Substitutions in an antibody Fv against a bacterial cofactor biosynthesis protein

The target is a bacterial dinitrogenase iron-molybdenum cofactor biosynthesis domain-containing protein.

Target sequence: MKIAVPLFNERISPHFGRSSRVLVVEVEDGVISRRAVVNVGGEKPFVIARRLVELGVDRLLCGGIQACCKEWLFRQGVSVVDNQMGVADEVLCRMLEAQSERTEGR

Starting heavy (HC) and light (LC) variable domains, each numbered sequentially: VH: EVQLVQSGAEVKKPGASVKVSCKASGYTFTKYFISWVRQAPGQRLEWMGYILPKSGYTKYNEKFTGRVTITRDTSASTAYMELSSLRSEDTAVYYCARSLPSRRVFYAGILAYWGQGTLVTVSS VL: DIQMTQSPSSLSASVGDRVTITCRASQDIVSFLNWYQQKPGKAPKLLLYYTNRLQSGVPSRFSGSGSGTDYTLTISSLQPEDFATYFCQQYFDVGLTFGGGTKVEIK

Every structure and outcome here is a computed prediction, and none was measured in a laboratory.

1. HC Tyr57, in CDR-H2, grazes target Glu28 and Ser33. Can a variant changing tyrosine 57 to phenylalanine out-bind the starting design? No, it is predicted to fall short, so the start remains the working design. Phe57 grazes only Glu28, and such faint contacts explain little.

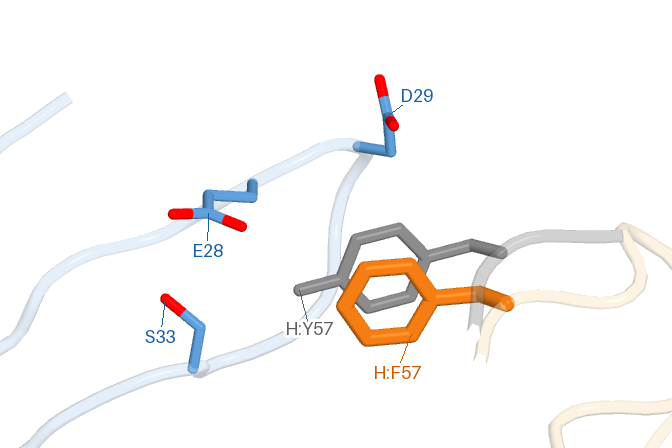
HC tyrosine 57 to phenylalanine near target Glu28, Asp29 and Ser33, with the old side chain gray, the new orange and the target blue. In every panel, a dashed line is a polar contact in that particular model; the text goes by what most predictions agree on, which may be fewer bonds.

2. LC Phe32 rests against target Arg35 and Asp89, and LC Val94 against target Ser33. How does changing phenylalanine 32 to glutamate and valine 94 to histidine alter binding? It sharply erodes predicted binding, and both are dropped. No reliable pose emerges. Glutamate may be repelled by Asp89, but either substitution could be responsible.

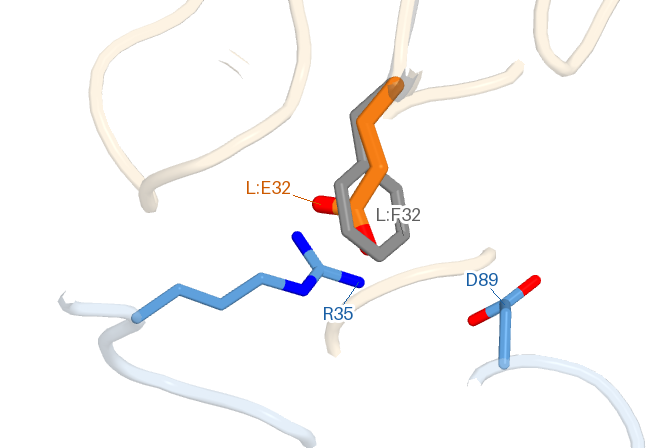
LC phenylalanine 32 to glutamate, overlaid on the earlier pose, with target Arg35 and Asp89.

3. HC Phe33 lies against target Val31, while the LC Tyr91 backbone hydrogen-bonds to target Arg35. Does changing phenylalanine 33 to asparagine and tyrosine 91 to aspartate enhance affinity? No, predicted affinity is greatly diminished. The model cannot place this variant confidently. Both substitutions trade a ring for a small polar group, perhaps costing packing, but their effects cannot be separated.

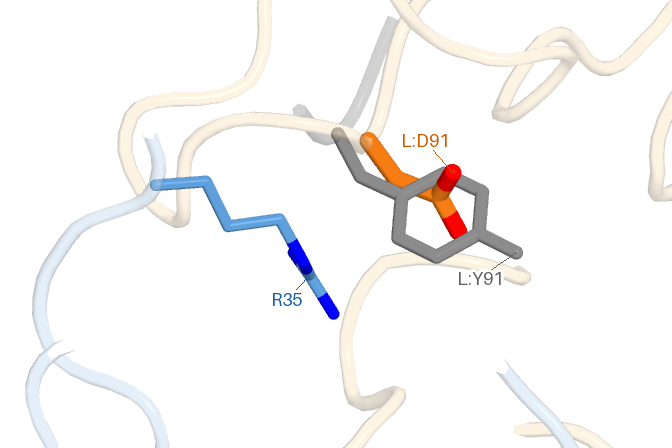
LC tyrosine 91 to aspartate with target Arg35.

4. LC Phe92, in CDR-L3, nestles against target Leu23, Arg35, Ala36 and Val37, and its backbone hydrogen-bonds to Arg35. Does phenylalanine 92 to tyrosine send binding up, down or leave it flat? Far down, by prediction. The pose becomes uncertain, possibly because this largely nonpolar strand surface offers the added hydroxyl neither room nor a partner.

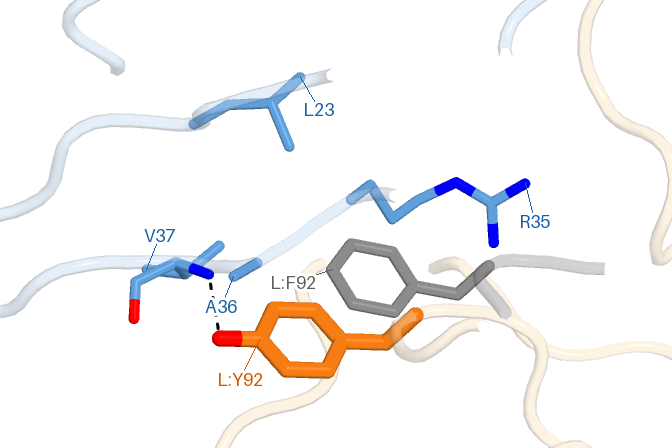
LC phenylalanine 92 to tyrosine with target Leu23, Arg35, Ala36 and Val37.

5. HC Phe33, in CDR-H1, still sits against target Val31. Following phenylalanine 33 to tyrosine, how does the binder compare with the working design? It is predicted to bind far worse. No dependable pose is found, which suggests that a polar ring tip fits poorly beside the valine.

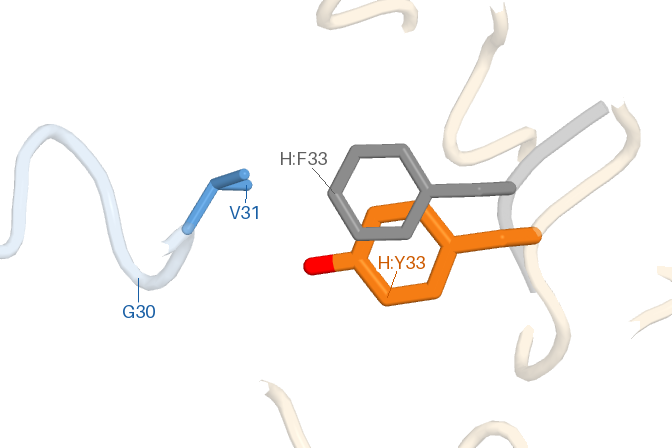
HC phenylalanine 33 to tyrosine near target Gly30 and Val31.

6. HC Tyr57 brushes target Glu28 and Ser33, and HC Val105 brushes target Glu97. Can a variant changing tyrosine 57 to asparagine and valine 105 to alanine out-bind the working design? Yes, in the model it can, and it becomes the working design. Neither new residue keeps a steady target contact, so contacts do not explain the gain, and neither earns the credit alone.

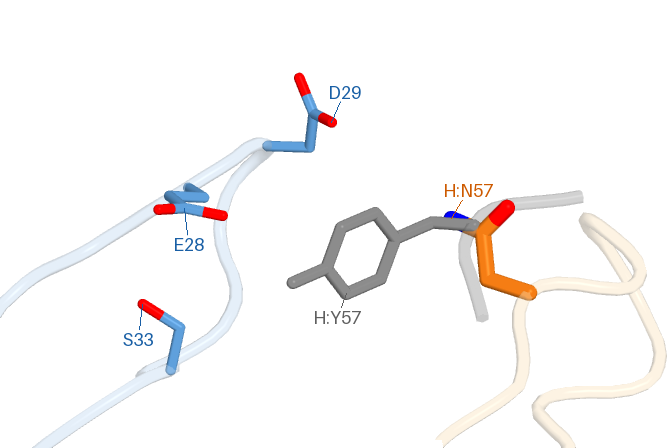
HC tyrosine 57 to asparagine near target Glu28, Asp29 and Ser33.

7. HC Ala105 makes no lasting target contact, while LC Val30 leans on target Glu10. What does changing alanine 105 to valine and valine 30 to phenylalanine do to binding? It severely erodes modelled binding, so both are discarded. The placement is unreliable. Earlier designs accommodate Val105, making crowding by Phe30 plausible, though unproven.

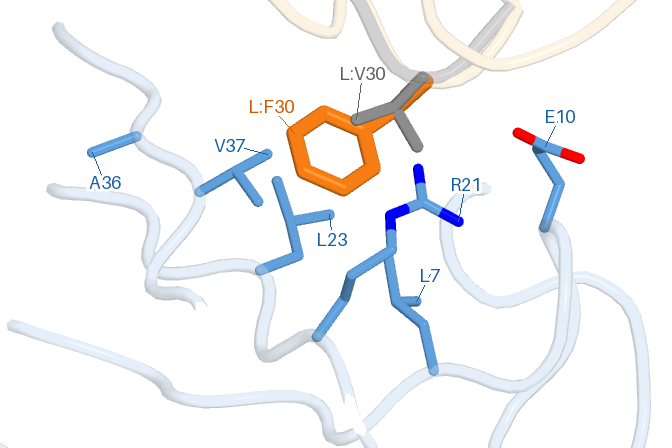
LC valine 30 to phenylalanine, overlaid on the earlier pose, with target Leu7, Glu10, Arg21, Leu23, Ala36 and Val37.

8. HC Phe106, in CDR-H3, presses on target Gly30, and LC Val94 on target Ser33. Does changing phenylalanine 106 to glycine and valine 94 to isoleucine enhance affinity? Yes, predicted affinity is enhanced, and both carry forward. The Gly106 backbone hydrogen-bonds to target Arg35 and Ile94 keeps the Ser33 contact, although HC Tyr107 lets go of target Asp89. Removing the ring may let the loop settle closer, but isoleucine could also contribute.

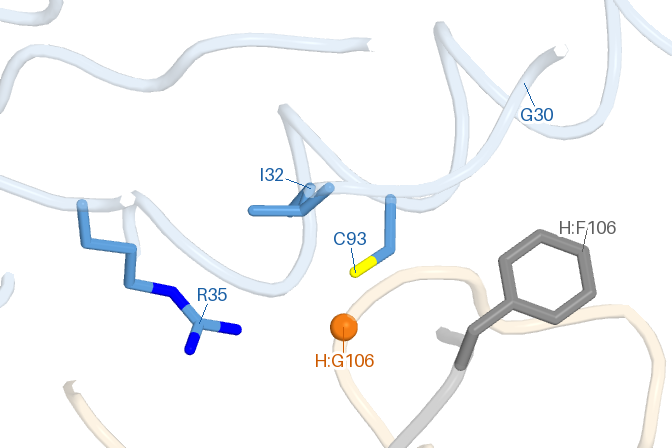
HC phenylalanine 106 to glycine near target Gly30, Ile32, Arg35 and Cys93.

9. LC Asn52, in CDR-L2, has no consistent contact with the target. With asparagine 52 to serine, is binding up, down or flat? Essentially flat in the prediction, and asparagine stays. Serine makes no steady contact either, which probably explains the indifference.

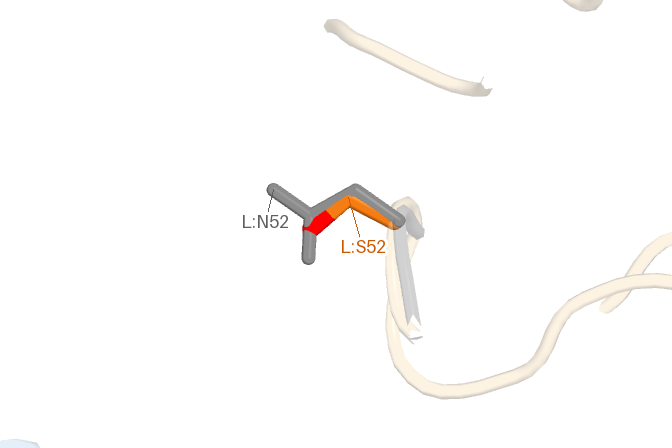
LC asparagine 52 to serine, with no target residue close enough to draw.

10. HC Phe33 continues to lean on target Val31. Following phenylalanine 33 to valine, how does the binder compare? It is predicted to bind worse than the working design. Valine hardly reaches Val31, and new packing by HC Leu52 on target Asp29 and Val31 apparently fails to compensate. Together with the tyrosine result, this suggests a need for both reach and a nonpolar tip.

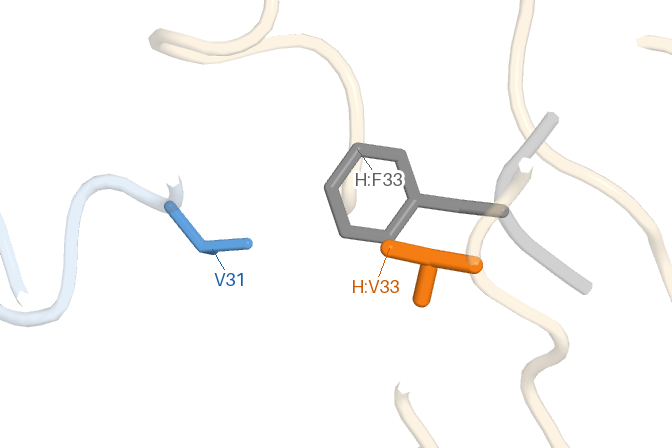
HC phenylalanine 33 to valine with target Val31.

11. LC Val30 now skims target Leu7, Glu10, Arg21 and Val37, and LC Arg53 forms a salt bridge with target Glu90. Can a variant changing valine 30 to alanine and arginine 53 to glutamine out-bind the working design? No, its computed binding falls short. Ala30 makes only light contacts, Gln53 merely grazes target Val87 and Glu90, and LC Phe92 slips off target Leu23. The lost salt bridge is a likely cost, though alanine may share the blame.

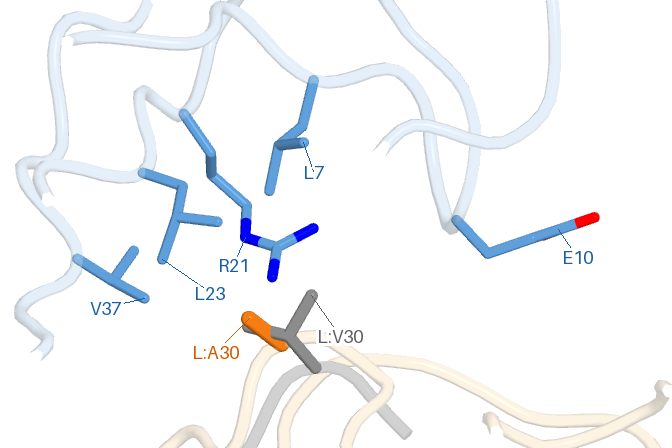
LC valine 30 to alanine near target Leu7, Glu10, Arg21, Leu23 and Val37.

12. HC Lys59, in CDR-H2, makes a salt bridge with target Glu28. How does lysine 59 to phenylalanine change binding? It greatly erodes predicted binding. Phe59 finds no stable contact, presumably because an uncharged ring cannot replace lysine's attraction to the glutamate.

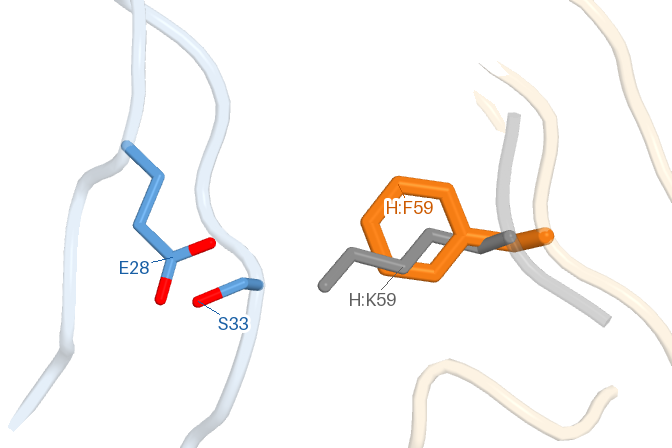
HC lysine 59 to phenylalanine near target Glu28 and Ser33.

13. HC Ile110, in CDR-H3, has no steady contact with the target. Does isoleucine 110 to proline enhance affinity? Yes, modelled affinity is enhanced, and this becomes the working design. Proline makes no steady contact either, but the pose shifts. HC Arg103 and Arg104 pack against target Cys93, and Arg104 pairs backbone to backbone with target Ile32. Meanwhile HC Phe33 leaves target Val31, and LC Ser31 loses its hydrogen bond to target Glu10. Proline restricts the backbone and may hold the loop in a better-fitting shape.

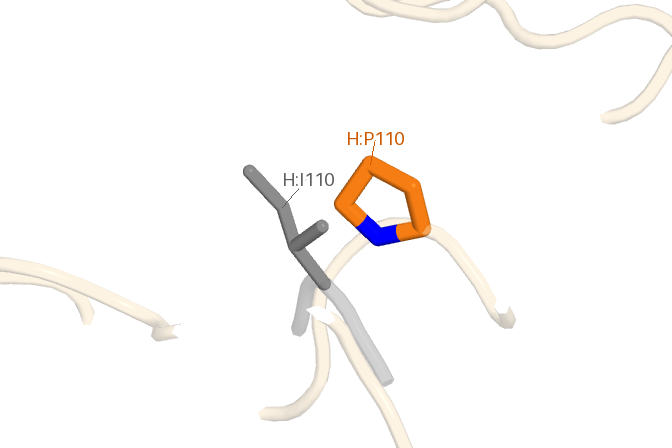
HC isoleucine 110 to proline, with no target residue close enough to draw.

14. HC Gly106 now shares a backbone hydrogen bond with target Ile32, and LC Ser31 rests on target Glu10. With glycine 106 to threonine and serine 31 to lysine, is binding up, down or flat? About flat, by prediction, so neither is kept. Thr106 retains the bond and packs on target Ile32 and Cys93, while Lys31 forms a salt bridge with Glu10. However, the pose shifts and HC Arg104 loses target Ile32, Cys93 and Leu96, so gains and losses may cancel.

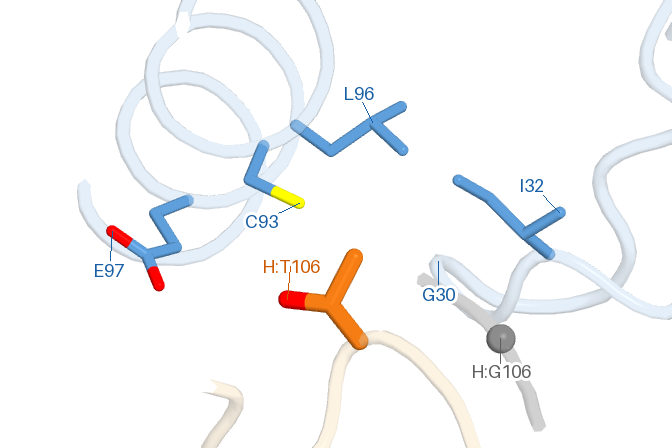
HC glycine 106 to threonine, the old binder overlaid on the new pose, with target Gly30, Ile32, Cys93, Leu96 and Glu97.

15. LC Phe92 still covers target Leu23, Arg35, Ala36 and Val37, with its backbone bonded to Arg35. Following phenylalanine 92 to leucine, how does the binder compare? It is expected to bind worse than the working design. Leucine keeps only the packing on Arg35 and Val37, and HC Arg103 loses its salt bridge with target Glu97. The patch seems to suit a broad, wholly nonpolar ring better than leucine or tyrosine.

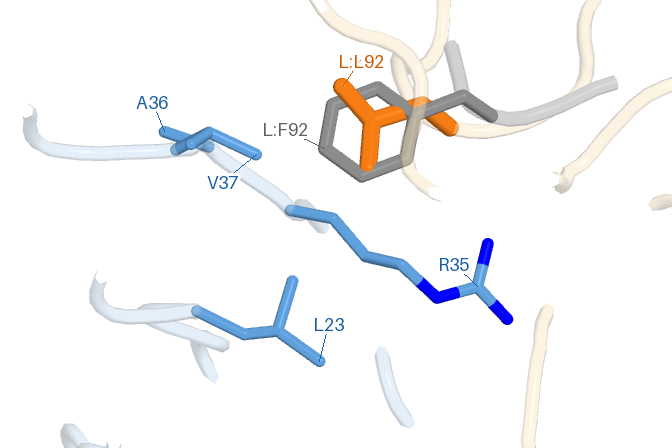
LC phenylalanine 92 to leucine with target Leu23, Arg35, Ala36 and Val37.

16. LC Ser31, in CDR-L1, lies against target Glu10. Can a variant changing serine 31 to glycine out-bind the working design? Yes, it is predicted to, and glycine carries forward. Gly31 only brushes Glu10, which gains a hydrogen bond from the backbone of LC framework residue Gly68. HC Arg104 also bonds to the target Gly30 backbone. Removing the side chain may let Glu10 reposition, despite a lost bond between LC Ser67 and target Asn9 and the like charge of LC Asp28 nearby.

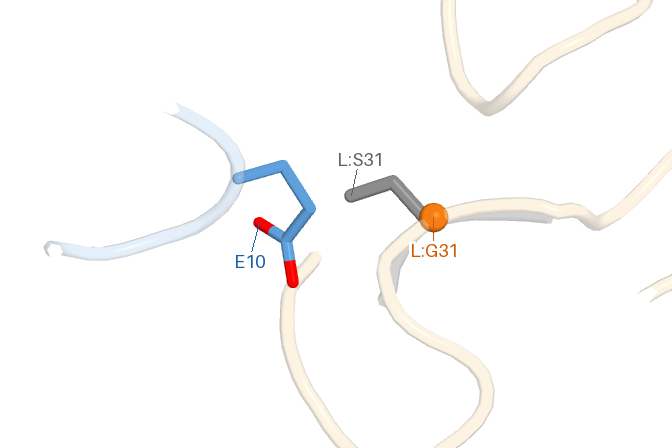
LC serine 31 to glycine with target Glu10.

17. HC Tyr107, in CDR-H3, packs against target Arg35 and hydrogen-bonds to it. What does tyrosine 107 to histidine do to binding? It heavily erodes predicted binding, so tyrosine stays. Histidine instead packs on target Ile32 and bonds to its backbone, while HC Gly106 loses its own bond there. The shorter side chain probably cannot engage Arg35 as tyrosine does.

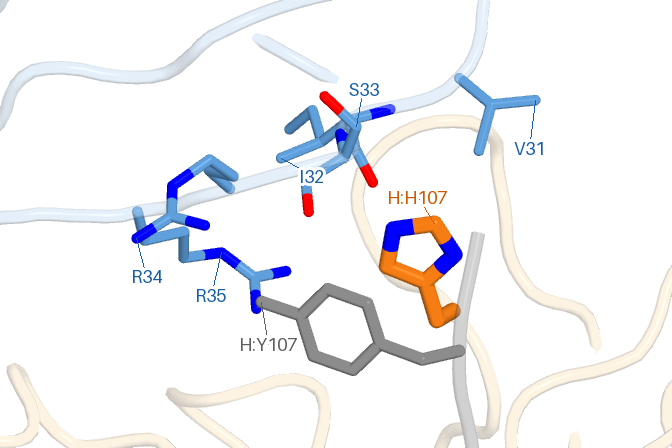
HC tyrosine 107 to histidine near target Val31, Ile32, Ser33, Arg34 and Arg35.

The best design is variant 16, with a confidently modelled interface and far better predicted binding than the start. It carries HC Asn57, Ala105, Gly106 and Pro110, and LC Gly31 and Ile94.

Final sequences: VH: EVQLVQSGAEVKKPGASVKVSCKASGYTFTKYFISWVRQAPGQRLEWMGYILPKSGNTKYNEKFTGRVTITRDTSASTAYMELSSLRSEDTAVYYCARSLPSRRAGYAGPLAYWGQGTLVTVSS VL: DIQMTQSPSSLSASVGDRVTITCRASQDIVGFLNWYQQKPGKAPKLLLYYTNRLQSGVPSRFSGSGSGTDYTLTISSLQPEDFATYFCQQYFDIGLTFGGGTKVEIK

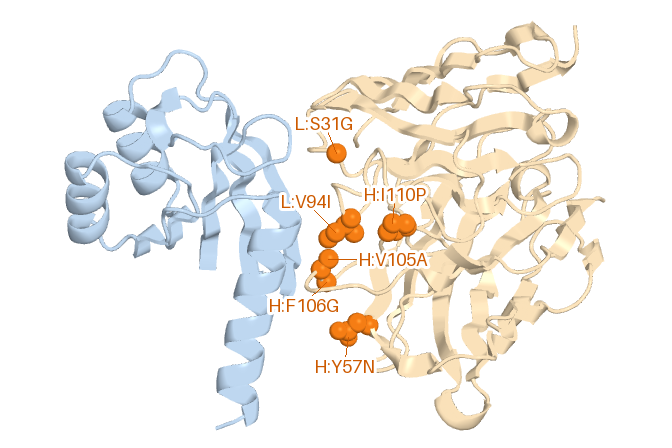
The whole final complex, with the target pale blue, the binder pale orange and side chains that differ from the start as orange spheres.

The predictions favor aromatic residues around target Arg35: tyrosine at HC 107, phenylalanine at LC 32, and phenylalanine at LC 92 covering the nonpolar patch of target Leu23, Ala36 and Val37. Backbone hydrogen bonds add support, from LC Tyr91 and Phe92 to Arg35 and from HC Arg104 and Gly106 to target Ile32.

Along the target's helix, they favor long, positive side chains. HC Arg103 pairs with Glu97, HC Arg104 packs on Cys93, Leu96 and Glu97, and LC Arg53 pairs with Glu90. Elsewhere, LC Asp28 pairs with target Arg21. Proline at HC 110 and glycine at LC 31 appear to help indirectly, by letting other residues fit.

The predictions argue against adding a hydroxyl to, or shrinking, LC Phe92 or HC Phe33, and against histidine at HC 107 or phenylalanine in place of HC Lys59. The HC 33 and 59 lessons come from earlier poses, as neither residue is among the final contacts. Bulk at LC 30, an acid at LC 32 or 91 and loss of the charge at LC 53 also look unfavorable, although each appears only alongside another substitution.